# Side-chain recognition in a minibinder for a Nocardiaceae tail terminator

The target was the tail terminator from Nocardiaceae.

Target sequence: MSVNNFPPIDDLPDWPDVEDLLCTYFERFGTAVTQRPAPDDFEAMLAAGGTLIEVLRAGGGAPDGRLDYAPMVVAVTTAKRRQSWQVMNQLRKAVKVANSGLTIDGTLVHSITETGELSMVPQIDPEDRTVELTFLVVTPLPRRSR

Starting binder sequence: SEAFRRLYERLRRLLYSRAEAEEIVEIVEEVYEEIKKLRGAKAKEILKQLSKLRGFVKKKVDSGEKFSDFEKFMILRRLLRAVEYFIEQEQ

Backbone model:
């Protein structure tokens, strides 16, 4: 079974890795990751005064095949909730700069907007030192260069 | 405790998988049962709020509604933070 007219998969454009893009964009504010560190590593980082920024894609897709709509959860953790909000507010400023589009590490980003989406999922601990916010990252499917 | 560390590792793995509704229900119940064993005002407060999360999950399953990817992520992240809190209290 062969599809002789199908181009090699490596010749097709790659969908942007939105989690990695956003980690790159936020890395100046702390340690940006796409996976939660192990508990001991997490505690050591916070004890050293570090800032953890978790960037995770929570769904979305490209229904028109041209724009990928990526709802992103961004979670900031520091030693104290107040400090975590201070850092989150710096991320919100950085997103405001990106609201009209930009290029991150060579990848075109159509927009990053703060959605402010309220979760219907109940909060468990209102004193949680992790604070989170949602952003919508929209990226175009790159066109094949001629 | 060992139980909370095992739950933490399981939650960490589930966070980025396409967890089935049954896995979501199971982990919510396991976290609830472990926190239920604890004493103290904070544990009771978190348990009260976690009961609301159990109700949310039960309503979804009973109605036949599917969890969106966003809902699964938020449920698992909220559970992870609760477990993490009690690991931190063990110092």
């Amino acid at each position: 079974m062969s599809v002789n007219n199908f181009p090699p998969i490596d010749d097709l454009p790659d969908w942007p890795d939105v989690e990695d893009l956003l980690c790159t964009y936020f890395e100046r504010f702390g340690t940006a990751v796409t996976q939660r560190p192990a508990p001991d590593d997490f505690e050591a980082m916070l004890a050293a005064g570090g800032t953890l920024i978790e960037v995770l894609r929570a769904g979305g897709g490209a229904p028109d095949g041209r724009l990928d709509y990526a709802p992103m959860v961004v979670a900031v953790t520091t030693a104290k909730r107040r400090q975590s909000w201070q850092v989150m507010n710096q991320l919100r400023k950085a997103v405001k700069v990106a609201n009209s589009g930009l290029t991150i590490d060579g990848t075109l980003v159509h927009s990053i907007t703060e959605t402010g989406e309220l979760s219907m999922v109940p909060q468990i601990d209102p004193e949680d030192r992790t604070v989170e916010l949602t952003f919508l990252v929209v990226t175009p499917l790159p066109r094949r260069s001629r | 405790s060992e139980a909370f560390r095992r739950l933490y590792e399981r939650l960490r793995r589930l966070l980025y998988s396409r967890a089935e509704a049954e896995e979501i229900v199971e982990i919510v119940e396991e976290v609830y049962e472990e926190i239920k064993k604890l004493r103290g005002a904070k544990a009771k407060e978190i348990l009260k709020q976690l009961s609301k999360l159990r109700g949310f999950v039960k309503k979804k399953v009973d109605s036949g509604e599917k969890f969106s990817d966003f809902e699964k992520f938020m449920i698992l992240r909220r559970l992870l933070r609760a477990v993490e809190y009690f690991i931190e209290q063990e110092q």

All structures and outcomes described here are computed predictions, and none was measured in the laboratory.

## 1. Lys59Asn

The first variant carried Lys59Asn in helix 3 of the binder, where the lysine had no lasting contact with the target. Predicted affinity was essentially unchanged, and the starting design remained the baseline, the best design so far. Asparagine also made no steady contact, which probably explains why the charge mattered so little.

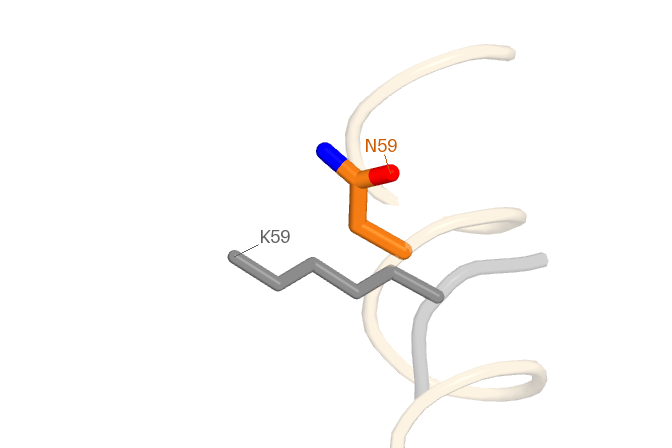
Lys59Asn, with the old side chain in gray and the new one in orange; target residues, blue in these close-ups, are too distant to appear here. Dashes in these pictures mark polar contacts in a single prediction; some don't hold up in repeat predictions, and the text doesn't count them.

## 2. Phe56Trp + Tyr85Phe

Phe56, in helix 3, lay against the target's loop residues Met120, Val121 and Pro122, while Tyr85, in helix 4, had no regular partner. The predicted effect of changing both was neutral, and neither change was kept. Tryptophan covered the same three residues and Phe85 stayed out of contact, so the larger ring apparently found nothing extra to hold.

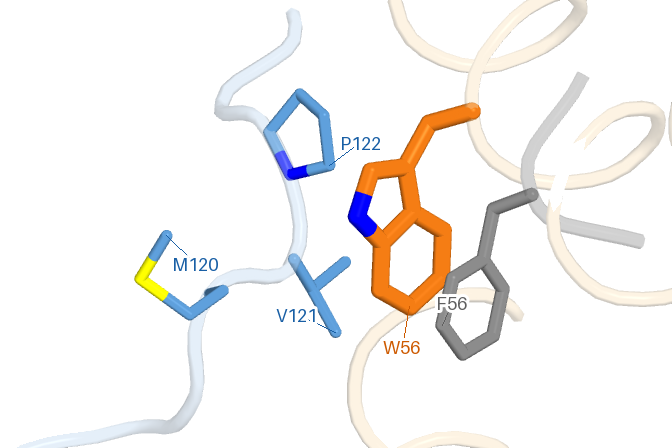
Phe56Trp beside target residues Met120, Val121 and Pro122.

## 3. Glu71Val

This change replaced a helix 4 glutamate that rested on the target's Val121. The modelled interface was about as good as before, and the baseline stood. Valine kept that contact, but the binder shifted: its Glu45 gained the target's Pro126, while its Tyr8 lost Pro37 and Pro39. Gains and losses may have cancelled.

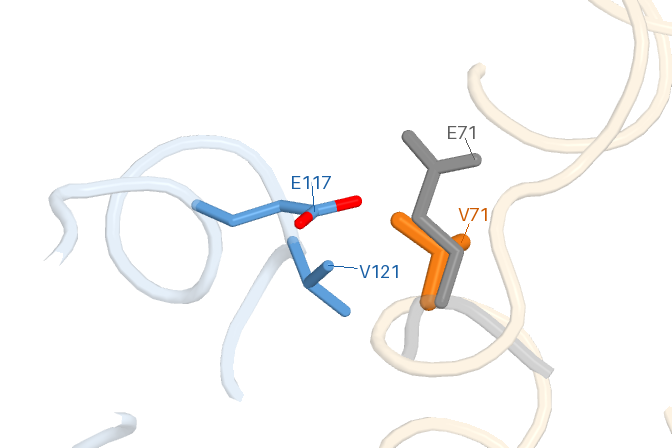
Glu71Val near target residues Glu117 and Val121, with the old binder laid onto the new pose.

## 4. Glu45Asp + Leu50Met

Both positions lay in helix 3, where Glu45 grazed the target's Pro126 and Leu50 leaned on its Ile124. Predicted affinity held steady, and the pair was not adopted. The shorter aspartate gave up a marginal contact, and methionine took over the packing on Ile124, suggesting that either nonpolar chain could serve there.

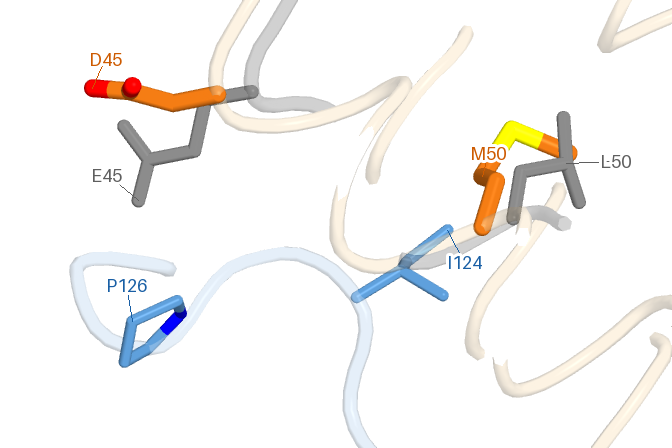
Leu50Met and Glu45Asp with target residues Ile124 and Pro126.

## 5. Arg12Phe + Leu79Trp

Arg12, in helix 1, formed a hydrogen bond to the backbone of the target's Arg36, and Leu79, in helix 4, touched its Ile124. With both replaced, the modelled interface deteriorated sharply, and the variant was discarded. No reliable binding arrangement emerged. Phenylalanine's side chain cannot donate that hydrogen bond, and tryptophan may have been too bulky, but the two effects could not be separated.

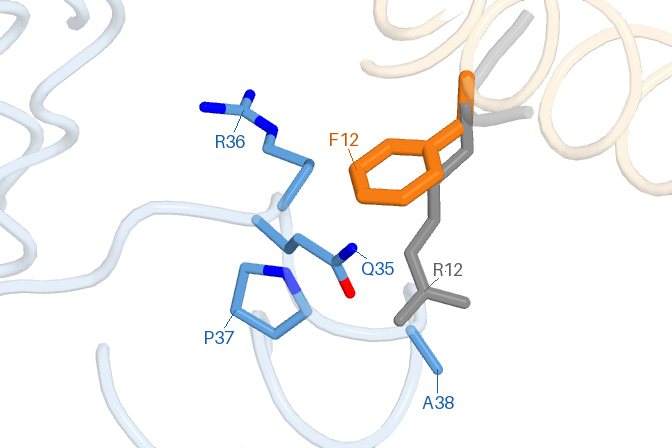
Arg12Phe near target residues Gln35, Arg36, Pro37 and Ala38, with the variant laid onto the earlier design's pose.

## 6. Gln49Gly

This change removed a helix 3 side chain that lay against the target's Ile124. Predicted affinity rose, and the variant became the baseline. Glycine only brushed the target's Gln123 and Ile124. Elsewhere, the binder's Tyr16 gained a hydrogen bond to the backbone of target Arg36, while its Tyr8 lost one to Pro37. Removing bulk may have let the target loop settle more comfortably, although the contacts gave no clear explanation.

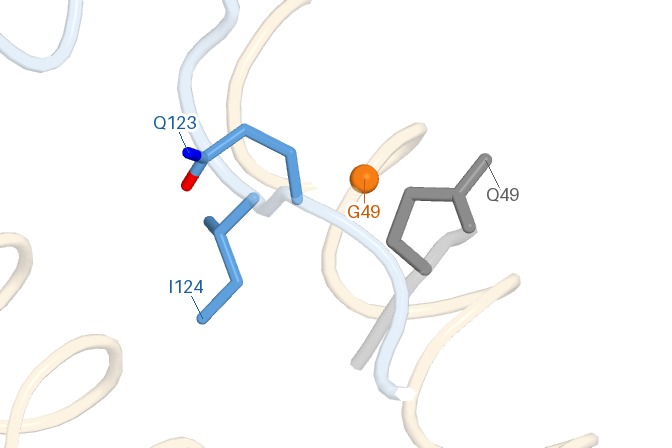
Gln49Gly beside target residues Gln123 and Ile124.

## 7. Leu53Tyr

One turn further along helix 3, Leu53 also touched the target's Ile124. The tyrosine variant was predicted to bind more weakly and was set aside. The ring reached the target's Val121 and Pro122 as well as Ile124, while the binder's Lys52 lost its contact with Pro122. Wider coverage was not enough, perhaps because a rigid ring with a polar tip fitted this nonpolar surface awkwardly.

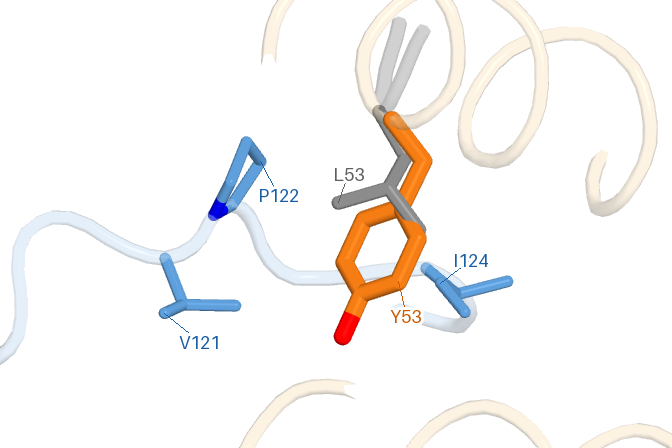
Leu53Tyr with target residues Val121, Pro122 and Ile124.

## 8. Phe73Lys + Arg81Tyr

In helix 4, the binder's Phe73 covered the target's strand residues Leu56 and Val73. Its Arg81 lay against target Asp128, close to the like-charged Arg129. The predicted effect was strongly negative, and both changes were dropped. Lys73 merely skimmed the target's Leu56, Arg57 and Ala58, and Tyr81 scarcely reached Arg36. Putting a charge on a hydrophobic patch while removing one from beside an acidic residue could have been costly on both counts.

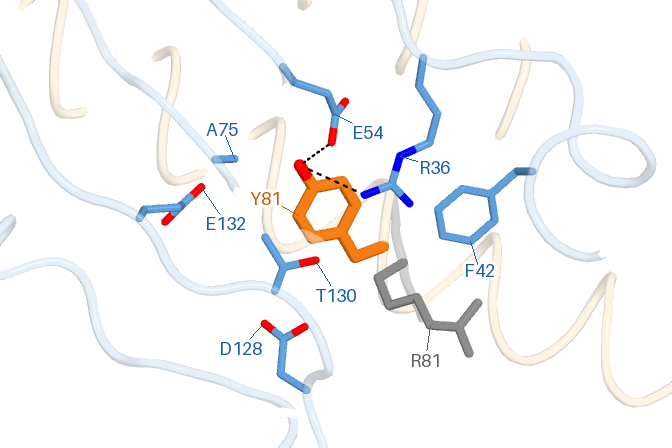
Arg81Tyr among target residues Arg36, Phe42, Glu54, Ala75, Asp128, Thr130 and Glu132.

## 9. Leu53Met + Met74Lys

Leu53 contacted the target's Ile124, and Met74, in helix 4, lay across its Val121 and Glu132. The modelled interface improved, and both changes entered the baseline. Met53 spread over the target's Val121, Pro122 and Ile124, as tyrosine had, but with a flexible chain that may have fitted more easily. Lys74 kept the Val121 contact and added a hydrogen bond to target Ser119. This variant alone could not apportion the gain.

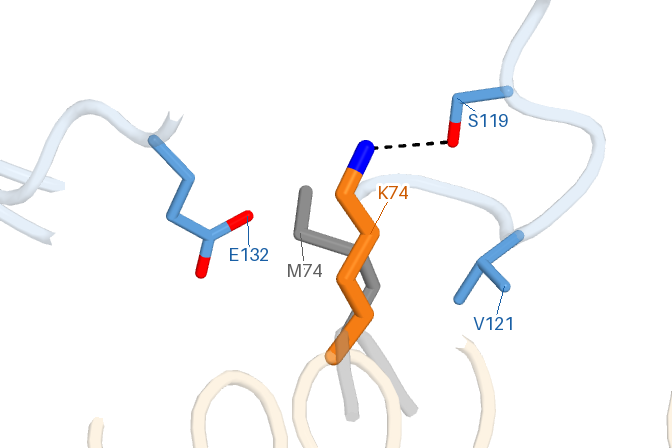
Met74Lys with target residues Ser119, Val121 and Glu132.

## 10. Arg77Leu + Arg78Ile

These helix 4 arginines had extensive polar contacts. Arg77 formed salt bridges with the target's Asp128 and Glu132 and a hydrogen bond to Thr130, though it sat near the like-charged Arg36. Arg78 paired with Glu132, hydrogen-bonded to the backbone of Val121 and Pro122, and lay along Gln123 and Ile124.

Predicted affinity fell steeply, so the arginines stayed. Leu77 hardly touched the target's Arg36 and Glu54, and Ile78 retained only Ile124. The binder's Lys74 picked up a salt bridge to Glu132, but this probably could not replace a network that nonpolar side chains were unable to sustain.

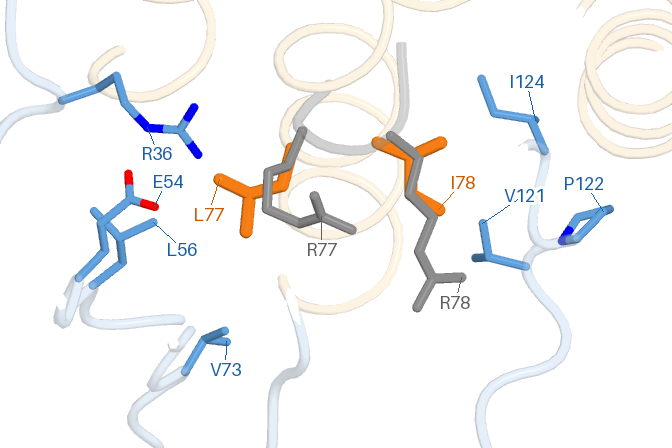
Arg77Leu and Arg78Ile among target residues Arg36, Glu54, Leu56, Val73, Val121, Pro122 and Ile124.

## 11. Phe70Leu + Glu88Ser

Near the start of helix 4, Phe70 touched the target's Val73, Glu117 and Thr134. At the other end, Glu88 formed a salt bridge with target Arg129 but also pressed against the like-charged Glu43. The predicted effect was negative, and the baseline was retained. Leu70 kept Glu117 and Thr134 but lost Val73, Ser88 made no lasting contact, and the binder's Arg12 lost contacts with target Arg36 and Pro37. Either change could have been responsible.

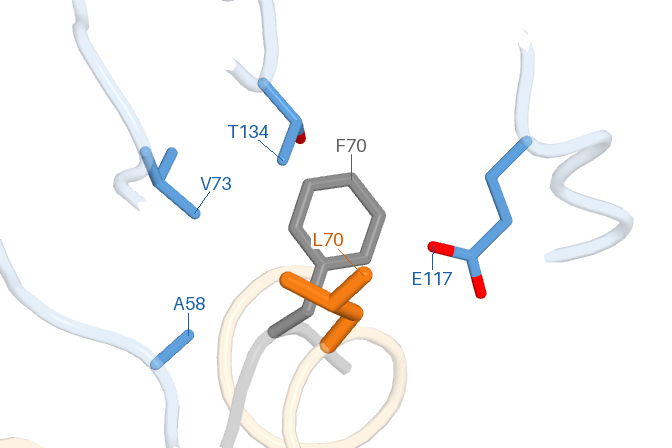
Phe70Leu with target residues Ala58, Val73, Glu117 and Thr134.

## 12. Phe56Leu

Leucine replaced the binder's ring that spanned target Met120, Val121 and Pro122. This variant was predicted to bind much more weakly and was rejected. Leu56 no longer reached Pro122, the binder's Met53 lost Val121, and its Arg78 lost the hydrogen bond to the Pro122 backbone. Aromatic faces pack well against proline, and the ring may have held this loop in place for neighboring side chains.

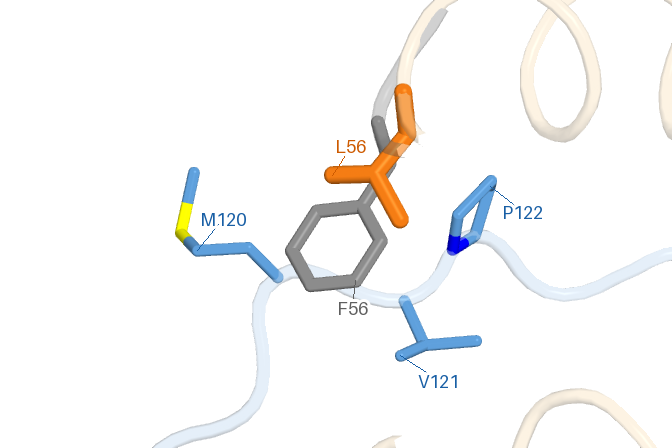
Phe56Leu beside target residues Met120, Val121 and Pro122.

## 13. Lys74Met

This change restored the original methionine while leaving Met53 in place. Lys74 had touched the target's Ser119 and Val121 and hydrogen-bonded to the serine. Predicted affinity fell, and lysine was kept. Methionine returned to packing against Val121 and Glu132, without the hydrogen bond. The comparison isolated a benefit of Lys74, probably because its hydrocarbon stem suited the valine while its charged tip suited the polar surroundings.

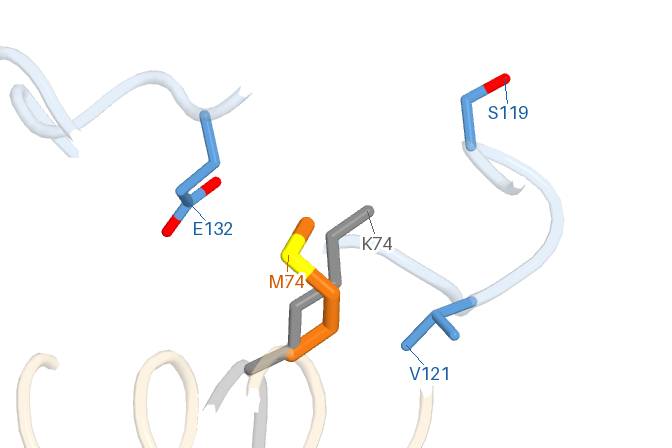
Lys74Met with target residues Ser119, Val121 and Glu132.

## 14. Leu15Lys + Phe70Val

Leu15, in a binder loop, lightly touched the target's Glu54 and Leu56, while Phe70 contacted its Val73, Glu117 and Thr134. The variant was predicted to bind more tightly and became the new baseline. Lys15 had no steady partner, and Val70 touched only target Val73, the contact Leu70 had lost. Elsewhere, the binder's Arg77 gained a salt bridge to Glu54 and its Tyr8 reached Ala38. The pair may have allowed a better overall seating, but neither change was tested alone.

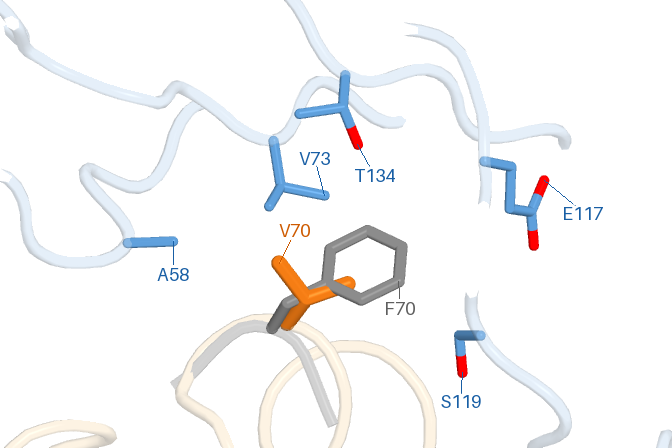
Phe70Val among target residues Ala58, Val73, Glu117, Ser119 and Thr134.

## 15. Tyr8Phe

In this baseline, Tyr8 of helix 1 lay along the target's Arg36, Ala38 and Pro39 and hydrogen-bonded to the backbone of Pro37. Removing its hydroxyl had a large negative predicted effect, so tyrosine remained. Phenylalanine kept only Pro39, and the binder's Arg81 lost a salt bridge to target Asp125. The hydroxyl probably positioned the ring on this loop, although variant 6 had improved despite losing the same bond.

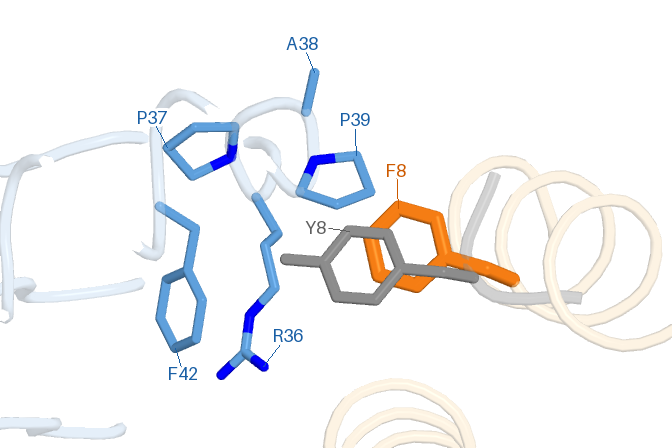
Tyr8Phe with target residues Arg36, Pro37, Ala38, Pro39 and Phe42.

## 16. Phe56Trp

Tryptophan was tried again, this time alone, where Phe56 still covered the target's Met120, Val121 and Pro122. The modelled interface deteriorated markedly, and the change was not kept. Trp56 touched the same three residues, but the binder's Tyr8 and Arg12 lost packing against target Arg36. Local contacts did not explain the difference from variant 2. The revised binder may have sat in a way that left less room for a larger ring.

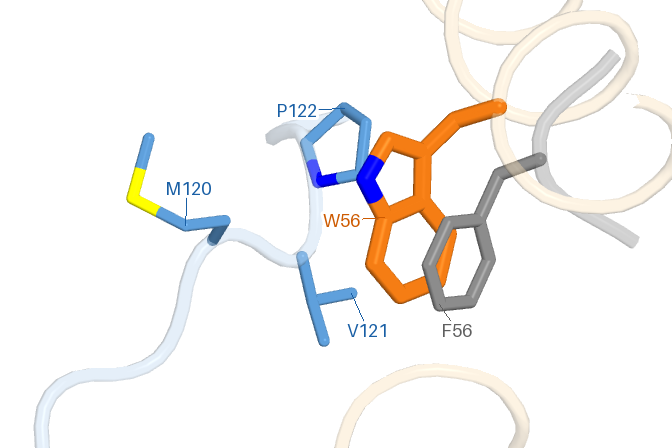
Phe56Trp against target residues Met120, Val121 and Pro122.

## 17. Arg12Asn

The binder's Arg12 lay along target Arg36, Pro37 and Ala38, hydrogen-bonded to the Arg36 backbone, and used its own backbone to bond to Gln35. With asparagine, predicted affinity dropped substantially, and the baseline stood. Asn12 made no persistent contact. The binder's Tyr8 also lost its hydrogen bond to Pro37, and its Arg5 lost a salt bridge to Asp40. Asparagine can donate hydrogen bonds, but it was probably too short to reach the loop.

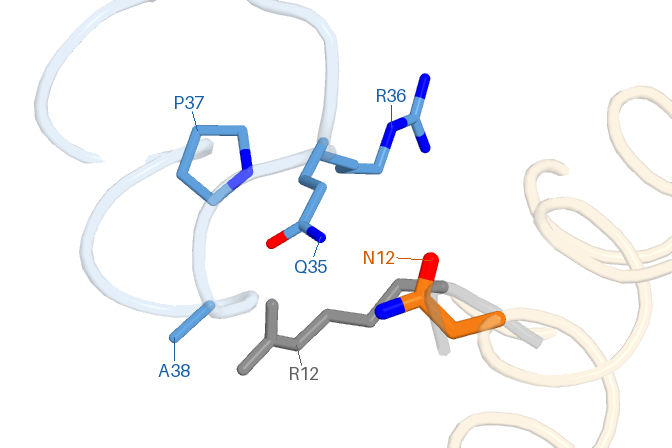
Arg12Asn with target residues Gln35, Arg36, Pro37 and Ala38.

## 18. Phe73Met

The binder's Phe73 rested on the target's strand residues Leu56, Val73 and Ala75. Its methionine replacement was predicted to bind far more weakly and was not adopted. Met73 kept Leu56 and Val73 but exchanged Ala75 for Ala58. Salt bridges from binder Arg81 to target Asp125 and from binder Glu84 to target Arg129 also disappeared. Hydrophobicity alone seemed insufficient, and a broad, rigid ring may have been needed to seat helix 4.

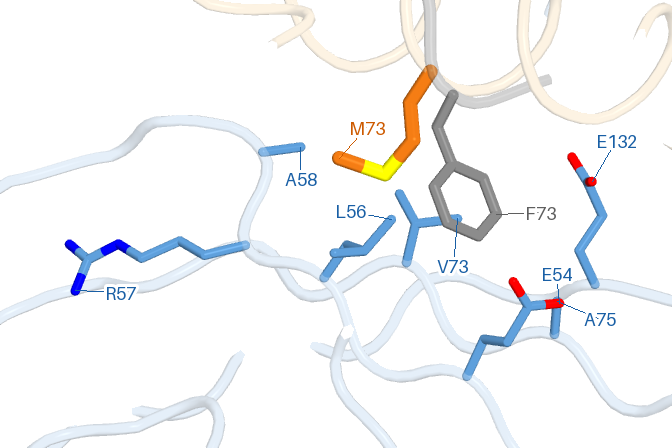
Phe73Met among target residues Glu54, Leu56, Arg57, Ala58, Val73, Ala75 and Glu132.

## The resulting design and what the target favored

The best design was variant 14, carrying Leu15Lys + Gln49Gly + Leu53Met + Phe70Val + Met74Lys. Its interface was predicted with confidence and was a large computed improvement on the start.

Final binder sequence: SEAFRRLYERLRRLKYSRAEAEEIVEIVEEVYEEIKKLRGAKAKEILKGLSKMRGFVKKKVDSGEKFSDVEKFKILRRLLRAVEYFIEQEQ

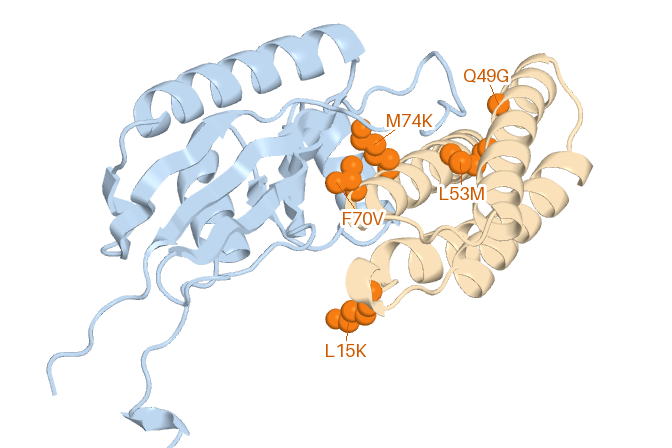
The final complex, with the target in pale blue, the binder in pale orange and the side chains that differ from the start as orange spheres.

The predictions favored a binder that engaged three regions. At the target loop from Gln35 to Pro39, they favored Tyr8 and Arg12, which combined packing with hydrogen bonds to the backbone. On the strand surface of target Leu56, Val73 and Ala75, they favored the aromatic ring of binder Phe73, with Val70 accommodated alongside.

Along the target loop from Ser119 to Ile124, the predictions favored phenylalanine at binder position 56, glycine over glutamine at 49, and lysine over methionine at 74. Flexible Met53 was carried in the best design, though its own contribution was not isolated. Binder Arg77, Arg78 and Arg81 met the target's acidic Glu54, Glu132 and Asp125, respectively, and paired changes that removed these arginines fared badly.

The changes to avoid, by these predictions, were removing the hydroxyl at binder position 8, shortening the side chain at 12, placing tyrosine at 53, shrinking or enlarging the ring at 56, giving up the ring at 73, and making both 77 and 78 nonpolar.